# Side-chain replacements in a minibinder against a Caldilineaceae histidine kinase

Target, a histidine kinase from a Caldilineaceae bacterium (possibly a single domain of it): MSADVTCAASGLSVPLLFALKLDVDDFQREWSRCNLLANYAGEYIAYQYTQRERAENLISTITNEFLEAVIAVAPSGTWLSLRYQQIAGDLSIEAEHDVSANIRTVYLNFLNALKREESRQHYFELLVAEEPAATKFNQLGLMMLMHDFNVQFITEFSAEGGRLKIQLLTQIEALIT

Starting binder, 69 residues: NDDDDDAAEDEFFKVLSHADALEVQKEFLEQLVENGKMSEEDAERLLKLFKEFLELFPDAEIKLPIPPR

Co-folded model of the target and the binder:
Amino acid sequence: MSADVTCAASGLSVPLLFALKLDVDDFQREWSRCNLLANYAGEYIAYQYTQRERAENLISTITNEFLEAVIAVAPSGTWLSLRYQQIAGDLSIEAEHDVSANIRTVYLNFLNALKREESRQHYFELLVAEEPAATKFNQLGLMMLMHDFNVQFITEFSAEGGRLKIQLLTQIEALIT
Amino acid sequence: NDDDDDAAEDEFFKVLSHADALEVQKEFLEQLVENGKMSEEDAERLLKLFKEFLELFPDAEIKLPIPPR
């Protein structure tokens, strides 16, 4: 009776907020469609937080940057699975998608380096390096999420399927001043 | 427990038609308003935003929490 509309079934604590399966091609003007989805997620989720307007802005910003990064490496003609969950006070945003074959190795190596303790130094080196022309995806956006928004990334790549599962974890309340 | 449980129920969520997703979202927002967690104005704006999303992503598959009984 007092169970929330979020999935709070006893024995299975799966606090799913919503899940979507989207056609990557629908992001042909990905900035505007990324922003629409980000604004919806921000408004939809923010009512779980005391400082609603700040949470809304943070979630929208984080979602938009995350989606832009995902779409940048997903090949056309494929699908994106997106899941939003609340896990023990953390907001979890999980994407599952194909990664374009021509950038796959470089991208996966970048994601592994991003998780290492040296990532802050790599972020600084990327900002001052002339190598920006050598990358075909949004390295700065992902590093900004990690270093400026304290996001954690958890990744799992299926070599046989060619799909990446990337999970973003963030403590929205810790970011609210 | 493996096969029969999966066959009787996929997961906790099912892919909803856009019409069903809209109704589920509408009911969820109405509950938030009745519980004092959202204003009617905010609920109407969020529902309109969801409708715009459905128009821009006509092939989207949508899973929402199944309301508890």

The target site combined a helical face, which included R33, L36, L37, Y40, E43, Y44 and Y47, with a strand running from L17 to D23. In the starting design, binder helices 2 and 3 lay against the helical face, and a short binder strand paired with the target strand. All structures and binding changes described here came from a model's predictions, not from measurement. Each mutant was compared with its parent, the best design up to that point.

## Q to V at position 25 and P to I at position 65

This double replacement made the modelled interaction far weaker. In the parent, binder Q25 hydrogen-bonded to target Y40 and rested against Y44, while binder P65 only grazed target C7, L16 and L17. The mutant could not be placed reliably on the target. Valine cannot make the side-chain hydrogen bond, and losing proline may have loosened the loop, but the two effects were not separated.

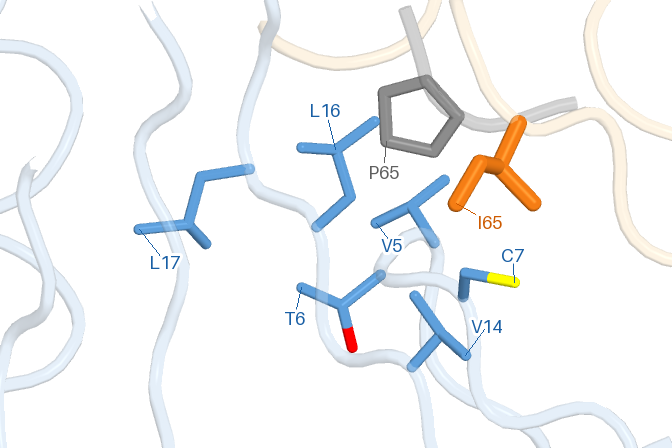
P to I at position 65, overlaid on the parent's pose near target C7, L16 and L17, with the old side chain gray, the new one orange and target residues blue. Throughout, dashed lines are the polar contacts of just the one model drawn; the discussion ignores those that don't recur across predictions.

## E to F at position 61

Predicted affinity fell with phenylalanine at this strand position. Like the glutamate, binder F61 packed against target K21 and shared a backbone hydrogen bond with it, and it also reached target W79. The added contact brought no net benefit, and the contacts alone did not explain the decline.

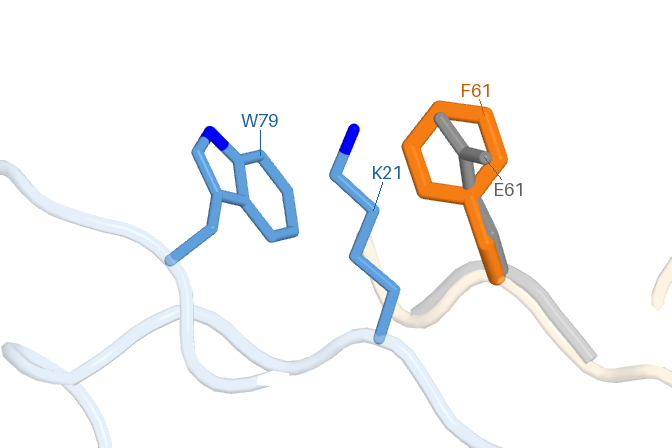
E to F at position 61, with target K21 and W79.

## K to L at position 37 and I to L at position 62

The mutant scored below the parent. Binder K37 had no consistent partner, whereas L37 made a backbone hydrogen bond to target R52. Position 62 lay against target L20 before and after. Isoleucine, branched at its beta carbon, generally favors strands more than leucine does, which offered one possible cause, although this pair alone could not establish it.

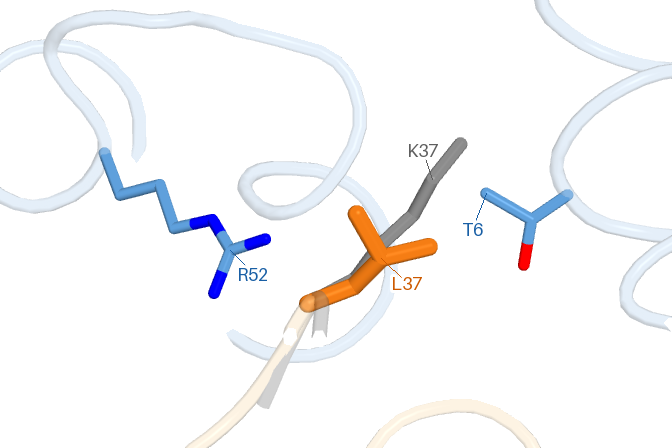
K to L at position 37, with target T6 and R52.

## E to N at position 61 and I to R at position 62

Predicted affinity dropped sharply when these strand neighbors were replaced together. The parent's E61 and I62 had engaged target K21 and L20, respectively, but the mutant had no dependable binding geometry. A charged arginine would plausibly fit poorly against the nonpolar target L20, and asparagine may also have destabilized the binder strand.

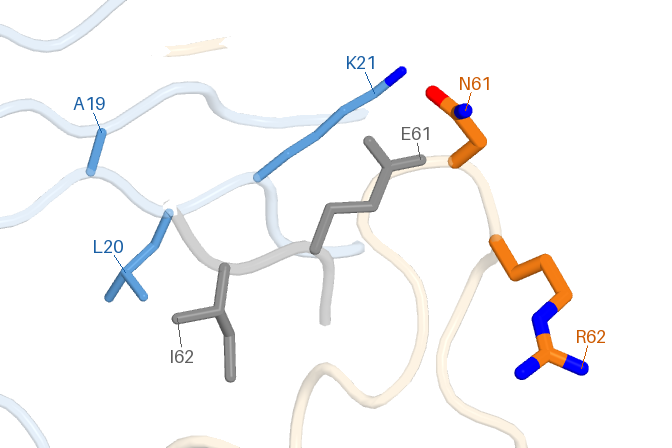
E to N at position 61 and I to R at position 62, overlaid on the parent's pose beside target A19, L20 and K21.

## F to M at position 53 and F to A at position 57

Replacing both phenylalanines weakened the modelled interaction. Binder M53 kept the contacts of F53 with target L20 and L37 and exchanged L22 for Y40. Binder F57 had nestled among target L22, D26, F27 and R33, whereas A57 scarcely reached L22 and D26. The lost ring packing was a plausible but unisolated cause, and a new salt bridge between binder E9 and target R83 did not make up the difference.

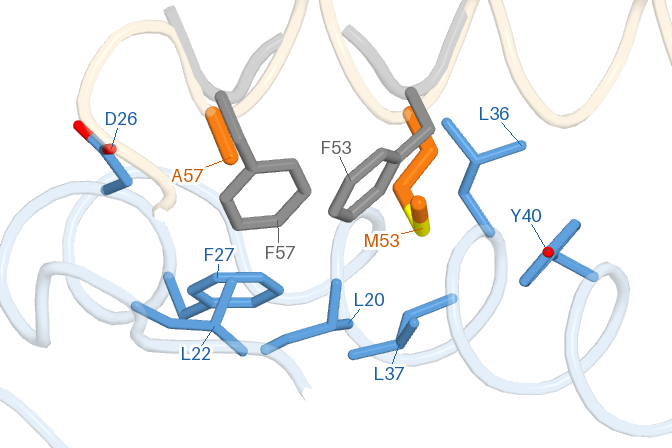
F to M at position 53 and F to A at position 57, with target L20, L22, D26, F27, L37 and Y40.

## K to L at position 37

On its own, this replacement left predicted affinity about the same, and it was not kept. The lysine had lacked a stable contact, and the leucine only brushed target Y47 and R52. This result pointed to I to L at position 62 as the likely source of the earlier pair's decline.

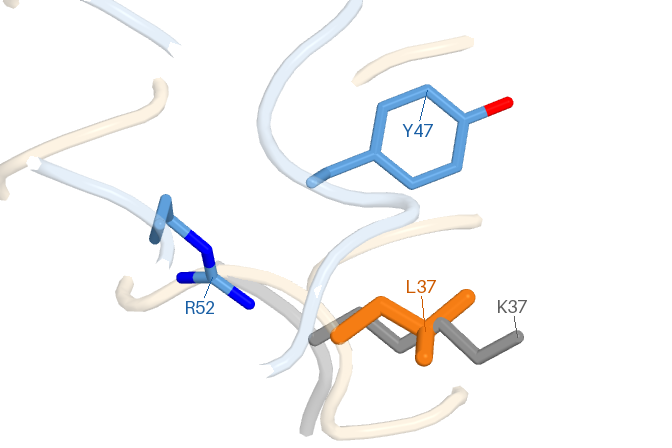
K to L at position 37, with target Y47 and R52.

## L to Y at position 64

The tyrosine mutant scored below the parent. Binder L64 had made only glancing contact with target L17 and F18, while Y64 packed against F18. The closer aromatic contact did not account for the loss, though the larger side chain may have been awkward for the binder loop.

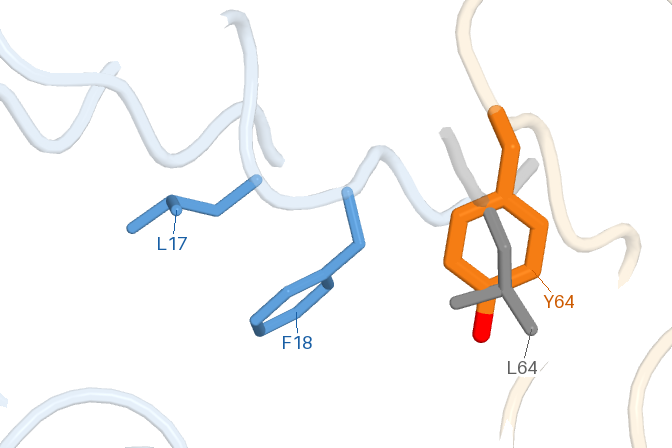
L to Y at position 64, with target L17 and F18.

## F to I at position 53 and D to K at position 59

Predicted affinity rose, and this mutant became the parent. Binder F53 had contacted target L20, L22 and L37, whereas I53 sat against L36, L37 and Y40 on the target helix. Binder D59 had placed a negative charge near target D23, and K59 turned that like-charge pairing into a salt bridge. Relief of repulsion was a reasonable explanation, but the shifted packing could also have contributed.

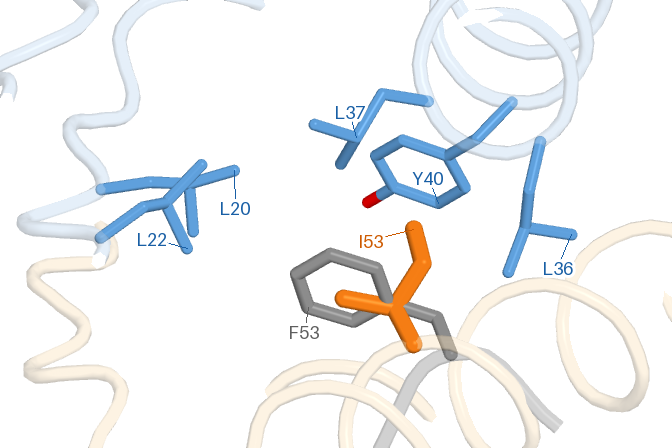
F to I at position 53, with target L20, L22, L36, L37 and Y40.

## E to L at position 61

The mutant scored about level with the new parent and was not adopted. In that parent, binder E61 also formed a salt bridge with target K21. Leucine gave up the bridge but preserved the packing and the backbone hydrogen bond, suggesting that the charge was dispensable.

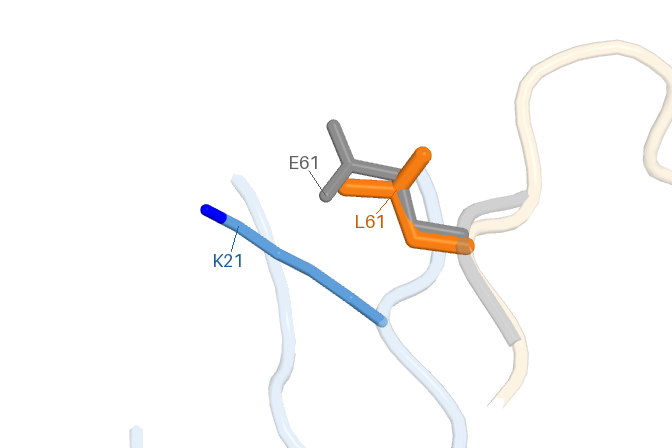
E to L at position 61, with target K21.

## L to Y at position 46 and L to F at position 49

With these aromatic residues in helix 3, the modelled interaction became much weaker. Binder L46 had touched target Y40, E43 and Y44, but Y46 retained only E43. Binder position 49 kept target Y40 and lost E43. Further along the helix, binder E52 lost its packing against target L36, and binder L56 lost its backbone hydrogen bond to target R33. The combined bulk may have displaced the helix.

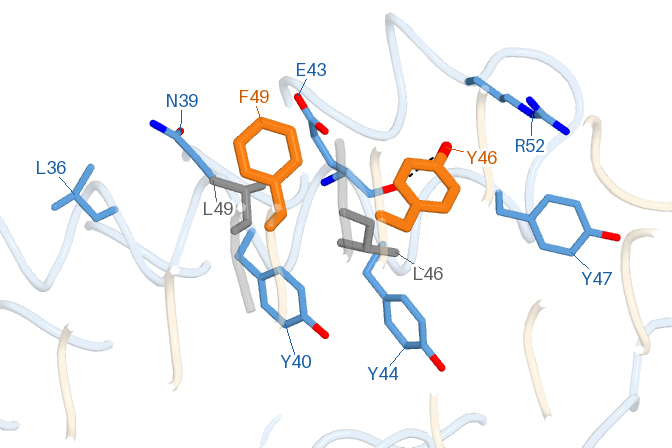
L to Y at position 46 and L to F at position 49, with target residues including Y40, E43 and Y44.

## R to F at position 45

Predicted affinity was essentially unchanged, so the parent was retained. Binder R45 had formed a salt bridge with target E43 while lying near the positive target R52. Phenylalanine simply packed against E43, and the loss of both an attraction and a repulsion may have balanced out.

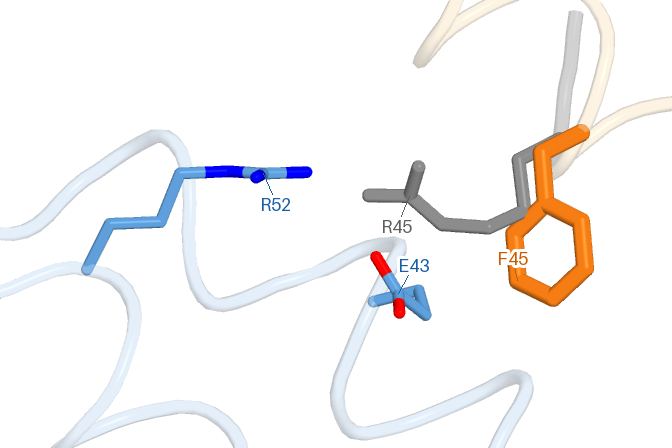
R to F at position 45, with target E43 and R52.

## F to V at position 50

Valine here lowered predicted affinity. Both side chains contacted target Y40, so the partner did not change. The smaller valine probably covered that ring less fully or gave less support to the binder's own fold.

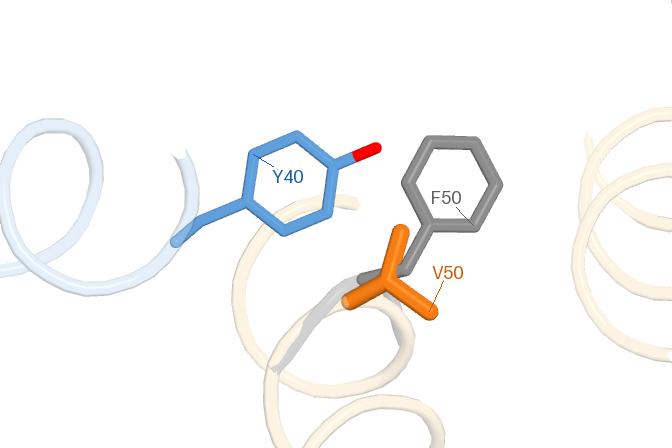
F to V at position 50, with target Y40.

## I to L at position 53

The modelled interaction held steady, and isoleucine stayed in the design. Binder L53 maintained contact with target L37 and Y40 but not with L36. This nonpolar patch appeared to accept either isomer.

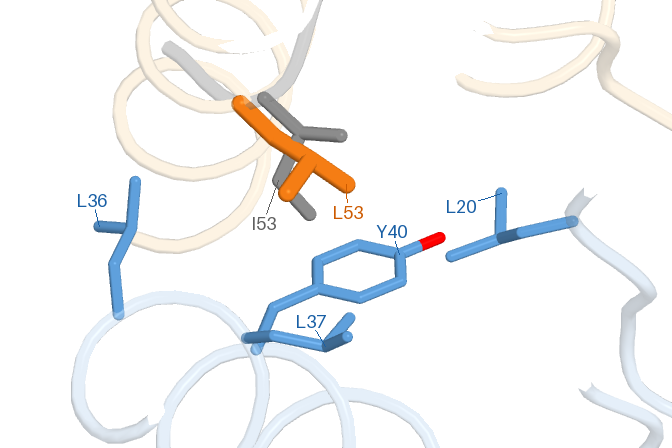
I to L at position 53, with target L20, L36, L37 and Y40.

## F to M at position 57 and E to Y at position 61

This pair scored below the parent. Binder M57 still met target D26, F27 and R33 but lacked the phenylalanine's contacts with L22 and L37. Binder Y61 retained the backbone hydrogen bond and packing with target K21, without the salt bridge. Either replacement could have been responsible, since methionine reached less of the nonpolar surface and an aromatic residue at position 61 had been unfavorable before.

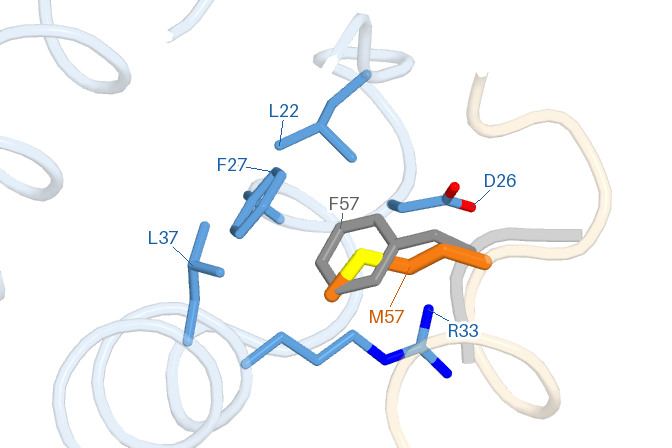
F to M at position 57, with target L22, D26, F27, R33 and L37.

## L to V at position 46

The modelled interaction grew stronger, and the valine mutant became the parent. Binder V46 contacted target Y40, E43 and Y44, just as leucine had, so no new partner explained the gain. A shorter side chain may have let the helices sit together more comfortably, which would also fit the large loss in the mutant carrying tyrosine here.

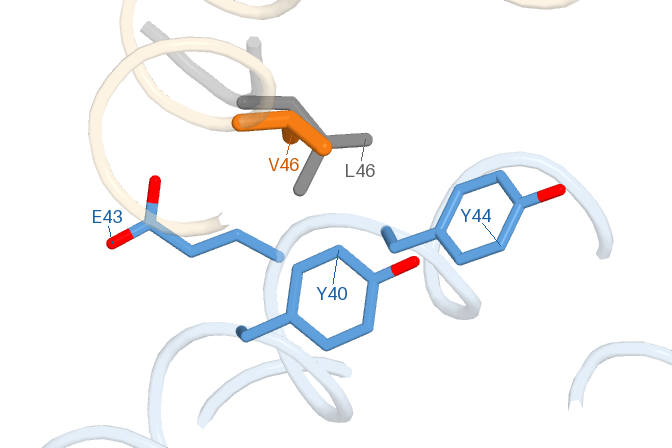
L to V at position 46, with target Y40, E43 and Y44.

## E to Q at position 11

The mutant scored on a par with the parent and was not carried forward. Neither residue at this helix 1 position made lasting contact with the target. Binder K63 was no longer close to the like charge of target R83, with no evident benefit.

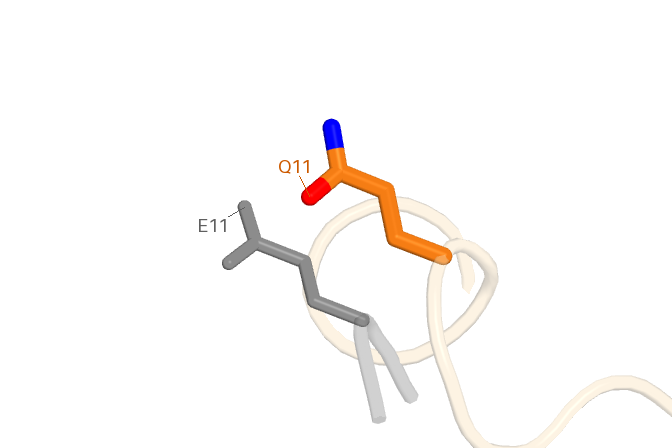
E to Q at position 11, with no target residue near enough to draw.

## The final design

The best design had this sequence: NDDDDDAAEDEFFKVLSHADALEVQKEFLEQLVENGKMSEEDAERVLKLFKEILELFPKAEIKLPIPPR

It carried L to V at position 46, F to I at position 53 and D to K at position 59. Its predicted affinity was far above that of the starting binder.

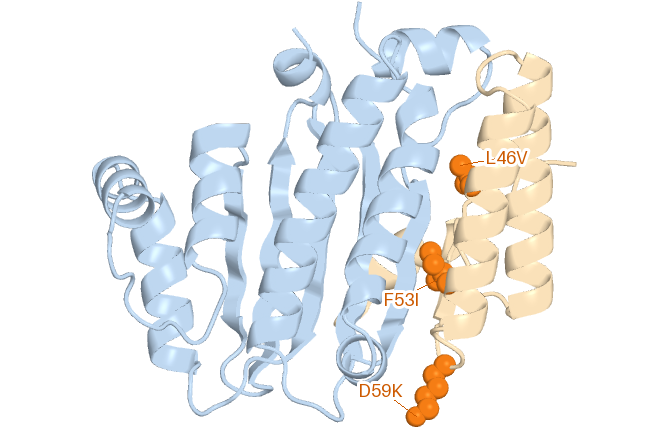
The final complex, with the target pale blue, the binder pale orange and side chains that differ from the start as orange spheres.

## What the predictions favored

Along the target helix, the predictions favored nonpolar binder side chains of suitable size around target Y40: a compact valine at position 46, leucine at 49, phenylalanine over valine at 50, and isoleucine or leucine at 53. In the following loop, the best design kept F57 against target L22, F27 and L37 and placed a positive K59 opposite target D23, although that lysine was introduced only together with I53.

Along the target strand, the favored arrangement joined the backbone of binder positions 61 and 63 to target K21 and A19, with isoleucine at 62 against target L20. Binder position 61 accepted glutamate or leucine, and positions 11, 37 and 45 each tolerated the uncharged residue tried.

The predictions argued against phenylalanine at binder position 61 and tyrosine at 64, despite their added packing. With less certainty, because the replacements came in pairs, they also disfavored aromatic bulk at 46 and 49, loss of the ring at 57, leucine or arginine at 62, and replacing Q25 and P65 together.